A mostly helical surface that mixes hydrophobic side chains with small polar and charged ones poses a chemical problem: a binder must cover the greasy parts without stranding polar groups away from water. Here that surface belongs to the Maintenance of Photosystem II under High light 2 C-terminal domain-containing protein of Marchantia polymorpha, and the binder is a 79-residue miniprotein. All structures and binding outcomes are computed, and none comes from experiment.

Target sequence: MPRFCLRLVSAAESIQKAVYELSKAGQALDSSDFSTASAVLGCNAWIVDVKAALSTVSKSAEEQNEADSFGTALASLQTAVSAKDTEGSKSAFVASASTLEKWSSLTGFSEQIKGL

Starting binder: QNYKSQEERIRDFEENGHMSEEAMQALIEALIEKHGVSEEEARRLARHGNRLYGFLRMSGMSPEEAEEEAKKFVEKLAQ

Predicted complex (target, then binder):
């Protein structure tokens, strides 16, 4: 059985990919392009990877709570985009970015992430 | 026309989407005054706010909007 060698991608690479994907979703939302935003947020691979990366890197309860908050914000974003809810999408997008930035501050991981 | 002000905002964005030095200093001073954090901590928090600002700007948000969100973010961190 092939191992999941694709899971050897570092936490830093997974988080960096998520920053890029979120930026694409944000630009799409700024242009009211829900088709593109839905496509970005419907691609589960990067979402699974970044959630796993945050869980793996998080050591304290506070860090884990912030990682959970990111997951909740991302789920809210997926829902709002699916509903074409412009204001809900913008709010959830900001929450996703904010929770990720706070998480990176708590963990010290901000030094390893570009564009955040 | 106000393109000169927009050009300044575009220039700030082209410099990696950073808040202006004036906005950063105002944020640092507000953190010290309103939340009682040390200057060192205020600068640390403001750097994280600036990182959020840059990301929001790269995601298409206006300078005014991104600055407001960065301020809210940093003030929550200071509590």
């Amino acid at each position: 059985m092939p191992r999941f060698c694709l899971r050897l991608v570092s936490a830093a690479e997974s988080i960096q990919k998520a920053v890029y994907e979120l930026s694409k979703a944000g630009q799409a939302l700024d242009s009211s392009d829900f088709s593109t935003a839905s496509a970005v947020l419907g691609c589960n691979a990067w979402i699974v990877d970044v959630k796993a990366a945050l869980s793996t890197v998080s050591k304290s309860a506070e860090e884990q709570n912030e990682a959970d908050s990111f997951g909740t914000a991302l789920a809210s974003l997926q829902t709002a985009v699916s509903a074409k809810d412009t204001e809900g999408s913008k709010s959830a997008f900001v929450a996703s970015a904010s929770t990720l930035e706070k998480w990176s501050s708590l963990t010290g991981f901000s030094e390893q992430i570009k564009g955040l | 026309q106000n393109y000169k002000s927009q050009e300044e905002r575009i220039r700030d964005f082209e410099e990696n989407g950073h808040m202006s030095e004036e906005a950063m200093q105002a944020l640092i001073e507000a953190l010290i005054e309103k939340h009682g954090v040390s200057e060192e901590e205020a600068r640390r928090l403001a750097r994280h706010g600036n990182r959020l600002y840059g990301f929001l700007r790269m995601s298409g948000m206006s300078p005014e909007e991104a600055e407001e969100e960065a301020k809210k973010f940093v003030e929550k961190l200071a509590q």

Each variant is compared with the baseline, the best design up to that point. Swaps are always in the binder.

## Arg9Tyr

Arg9Tyr, in helix 1, is predicted to improve binding. The arginine has no stable partner, whereas tyrosine lies against target Val19, Tyr20, Ser23 and Gly115 and hydrogen-bonds to the Gly115 backbone. Binder Tyr3, Lys4 and Gln6 also engage, while helix 3 gives up some contacts with target Ser105 and Ser110. The ring probably anchors the binder's N-terminal end. This variant becomes the baseline.

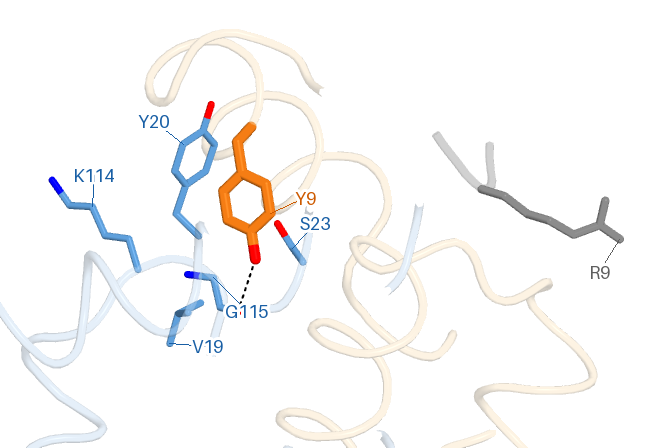
Arg9Tyr near target Val19, Tyr20, Ser23 and Gly115, with the old binder overlaid on the new pose, the old side chain gray, the new one orange and target residues blue. These views use one predicted model apiece and draw its polar contacts as dashes; some don't hold up in repeat predictions, and the text doesn't count them.

## Ser59Ala

With Ser59Ala, in helix 3, predicted binding is reduced. Alanine keeps the backbone hydrogen bond to target Gln27 and the contact with Phe93, and adds Gly26. The serine hydroxyl may matter, but these contacts do not explain the decline. Ser59 stays.

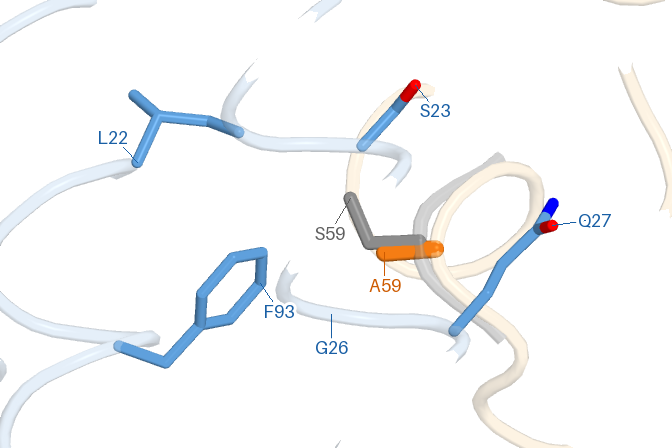
Ser59Ala beside target Gly26, Gln27 and Phe93.

## Ile10Tyr

Ile10Tyr leaves predicted binding essentially unchanged. This helix 1 position still touches target Lys114, and tyrosine adds packing and a hydrogen bond with Gln16. That bond may merely replace one to water. The swap is not kept.

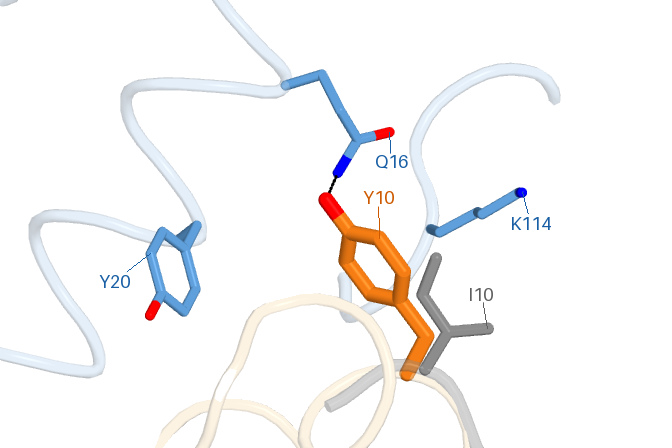
Ile10Tyr with target Gln16, Tyr20 and Lys114.

## Glu69Lys

The Glu69Lys variant underperforms in silico. In helix 4, glutamate rests against target Val94, but lysine finds no lasting contact, and binder Met61 loses target Lys90. A positive charge near that lysine is plausibly unfavorable. Glu69 is retained.

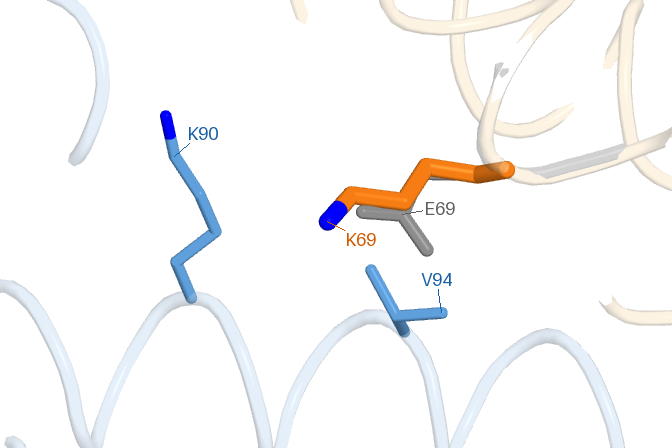
Glu69Lys near target Lys90 and Val94.

## Tyr3Phe

Tyr3Phe makes the design more likely to bind, by the model. In the N-terminal loop, phenylalanine preserves tyrosine's packing against target Lys24 and Gln27 and also reaches Thr36, while binder Ser59 gains contact with Gly26. Without a hydroxyl to keep solvated, the ring may settle more closely. The swap joins the baseline.

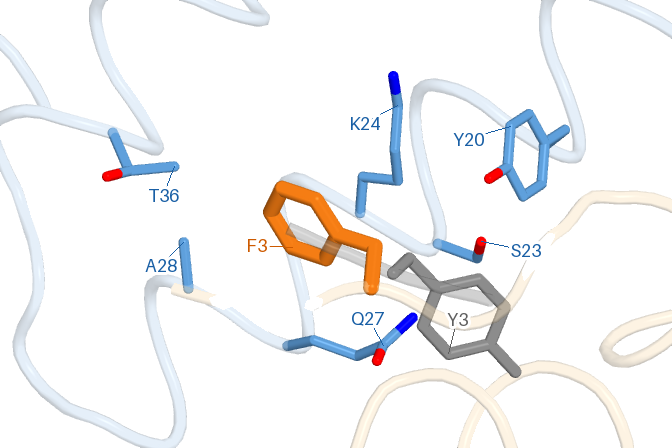
Tyr3Phe among target Lys24, Gln27, Ala28 and Thr36.

## Phe73Tyr

Phe73Tyr, in helix 4, performs about like the baseline in silico. The ring stays against target Ser98 and Glu101, adding hydrogen bonds to the Ser98 backbone and to Glu101. Binder Met58 gains a backbone bond to Gln27, but Phe13, His48 and Phe55 each lose contact elsewhere, so the changes may cancel. Phe73 remains.

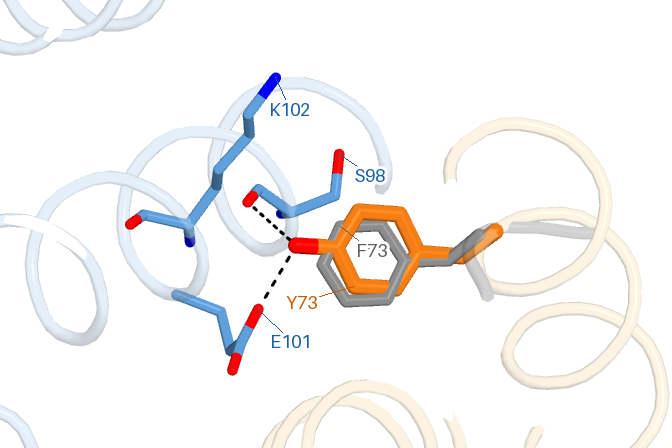
Phe73Tyr alongside target Ser98, Glu101 and Lys102.

## Met61Lys

Predicted binding holds roughly steady with Met61Lys. The loop methionine leans on target Lys90, whereas lysine only grazes it, and the salt bridge from binder Glu65 to Lys90 disappears. These contacts appear to contribute little. The baseline stands.

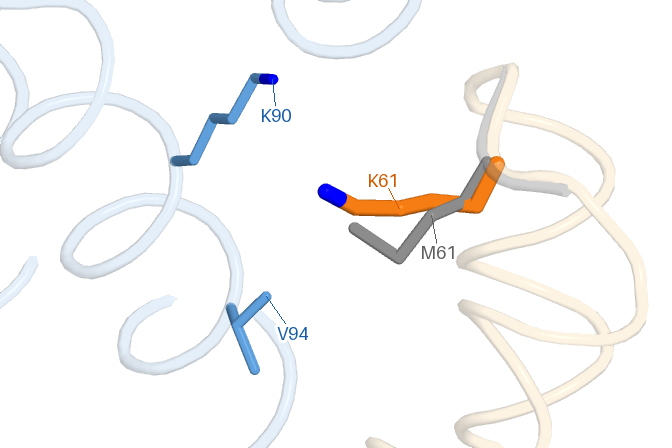
Met61Lys near target Lys90 and Val94.

## Phe13Ala

Phe13Ala has little effect on the modelled interface quality. The helix 1 phenylalanine covers target Gly115 and Leu116, while alanine scarcely reaches Gly115. This packing against the target's C-terminus seems dispensable. The swap is not adopted.

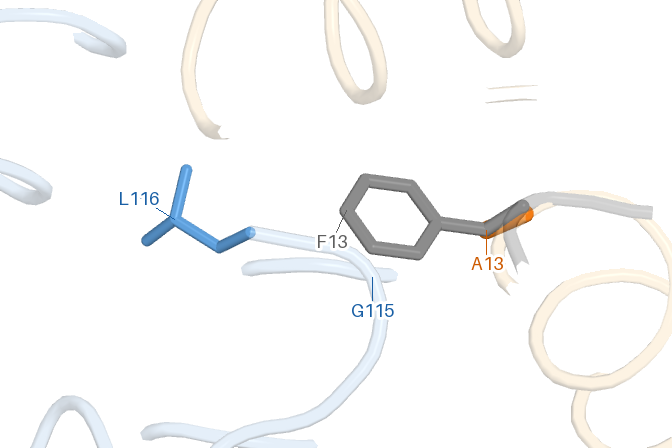
Phe13Ala beside target Gly115 and Leu116.

## Phe55Ser

With Phe55Ser, the modelled interface deteriorates sharply. From helix 3, phenylalanine fills a largely hydrophobic patch formed by target Val19, Leu22, Ser23, Phe93, Ala97 and Leu116. Serine only brushes Gly115 and Leu116. A small polar side chain presumably leaves the core of the interface unfilled. Phe55 stays.

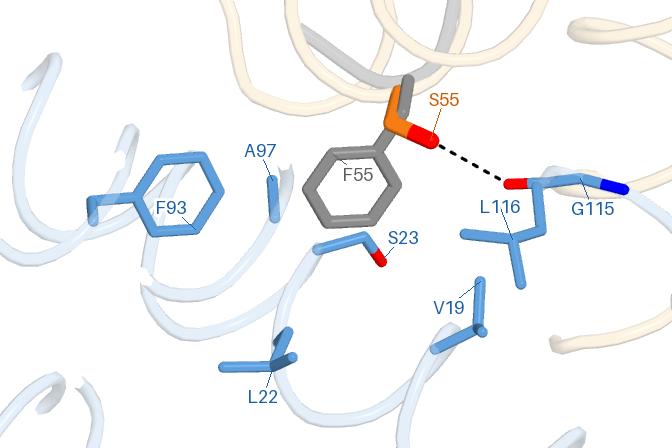
Phe55Ser amid target Val19, Leu22, Ser23, Phe93, Ala97 and Leu116.

## Phe13Ser

Phe13Ser leaves the design about as likely to bind, by the model. Like alanine, serine loses target Leu116 and makes only marginal contact with Gly115. Tolerance of both suggests that position 13 needs neither bulk nor hydrophobicity. The baseline keeps Phe13.

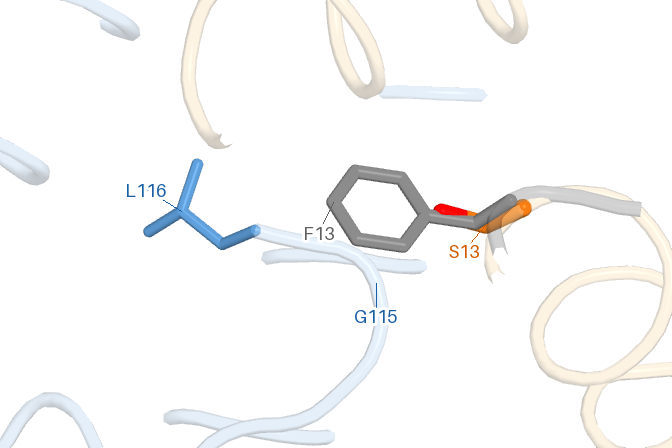
Phe13Ser next to target Gly115 and Leu116.

## Ser59Leu

Ser59Leu is predicted to impair binding. Leucine keeps target Phe93 and reaches Leu29 and Lys90, but loses Gly26 and the backbone bond to Gln27. Binder His48 and Arg51 also shed contacts, suggesting that the extra bulk displaces helix 3. Size cannot account for the alanine result, however, so serine's polarity may also count. The swap is dropped.

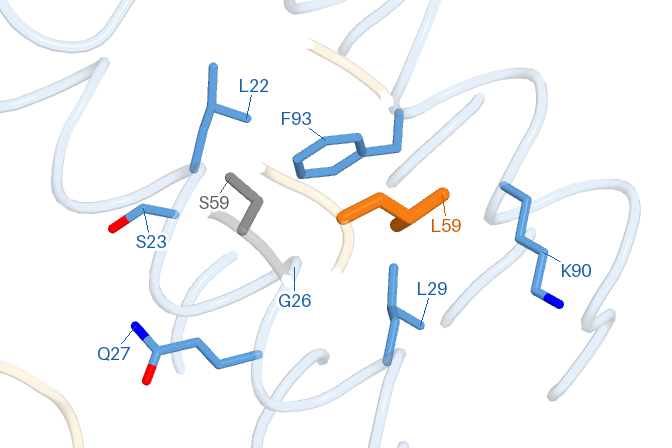
Ser59Leu among target Gly26, Gln27, Leu29, Lys90 and Phe93.

## His48Gln

His48Gln outperforms the baseline in silico. Both side chains extend from helix 3 to pack against and hydrogen-bond with target Glu101 and Ser105, and binder Leu52 loses its contact with Ser98. The flexible amide may achieve better bonding geometry, though the contacts themselves show no reason for the gain. Gln48 is carried forward.

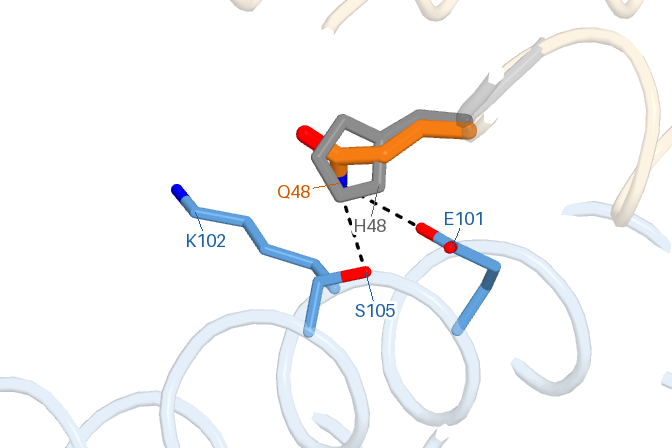
His48Gln facing target Glu101, Lys102 and Ser105.

## Gln79Glu

After Gln79Glu, predicted binding is about the same. Neither residue makes a persistent target contact from the binder's C-terminus, so the added charge probably just faces solvent. Gln79 is retained.

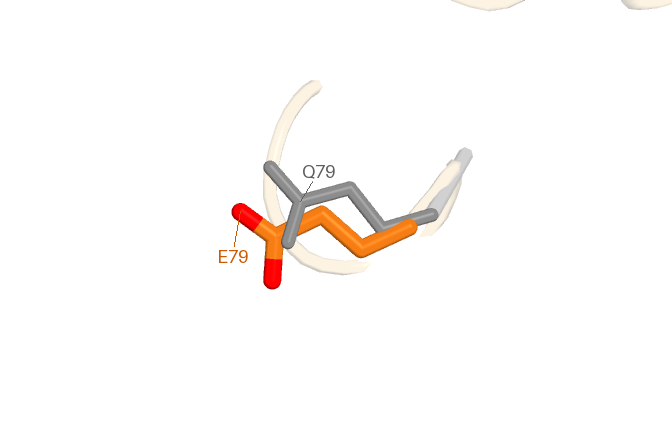
Gln79Glu, with no target residue near enough to draw.

## Glu65Met

Glu65Met neither clearly improves nor impairs predicted binding. The helix 4 glutamate forms a salt bridge with target Lys90, and methionine has no regular partner. As with Met61Lys, losing this bridge costs little, perhaps because water competes for it. The baseline is unaltered.

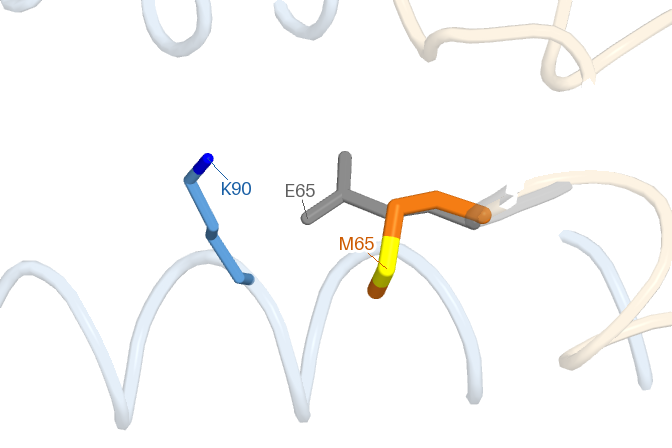
Glu65Met near target Lys90.

## Leu56Phe

The Leu56Phe variant roughly matches the baseline in silico. In helix 3, leucine touches target Phe93, and phenylalanine extends to Val94 and Ala97 as well. Binder Gln1 picks up Gln27, Ser31 and Asp33, while Arg51 loses Ser110. The broader contact brings no evident benefit, and Leu56 stays.

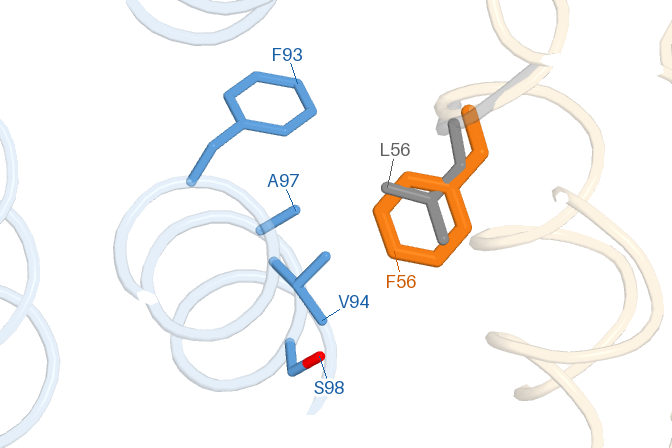
Leu56Phe with target Phe93, Val94, Ala97 and Ser98.

## Tyr9Phe

Tyr9Phe makes the design less likely to bind, by the model. The ring still meets target Val19, Tyr20, Ser23 and Gly115, but the hydrogen bond to the Gly115 backbone is gone. Binder Phe13 loses Leu116, and Phe55 loses Ser23 and Phe93. Since only the hydroxyl is removed, its bond likely helps seat the surrounding interface. Tyr9 is kept.

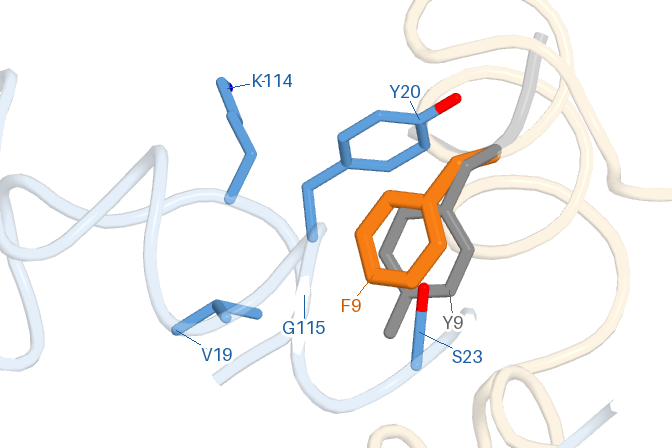
Tyr9Phe near target Val19, Tyr20, Ser23 and Gly115.

## The resulting design

The best design carries Tyr3Phe + Arg9Tyr + His48Gln. It far outperforms the starting binder in silico, and its interface is predicted with confidence.

Final binder: QNFKSQEEYIRDFEENGHMSEEAMQALIEALIEKHGVSEEEARRLARQGNRLYGFLRMSGMSPEEAEEEAKKFVEKLAQ

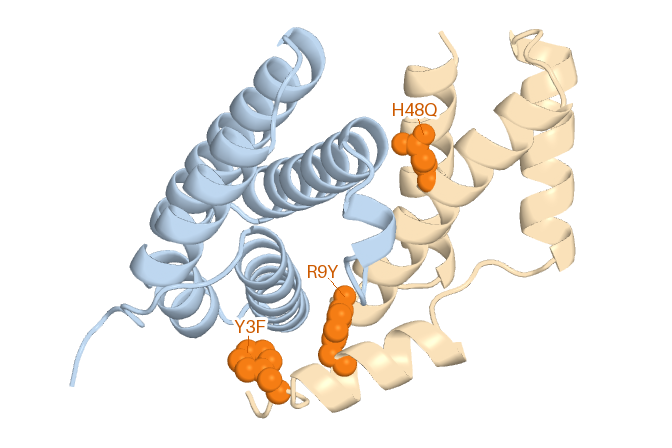
The final complex, with the target pale blue, the binder pale orange and the side chains that differ from the start as orange spheres.

## What the target wants

The predictions favor a large hydrophobic side chain at binder position 55, where phenylalanine fills the patch around target Val19, Leu22, Phe93, Ala97 and Leu116. Nearby, position 9 favors tyrosine, which combines ring packing with a hydrogen bond to the target's Gly115 backbone. Position 3 prefers phenylalanine to tyrosine against target Lys24, Gln27 and Thr36.

Among the polar positions, the model favors serine at 59, close to target Gly26 and Gln27, and glutamine at 48, facing Glu101 and Ser105. Binder Arg51 also forms a salt bridge with Glu101, although its importance is untested.

The changes to avoid, on these predictions, are serine at 55, loss of the hydroxyl at 9, alanine or leucine at 59, and lysine in place of Glu69. Positions 10, 13, 56, 61, 65, 73 and 79 tolerate the swaps tried, and additional contacts there do not by themselves improve predicted binding.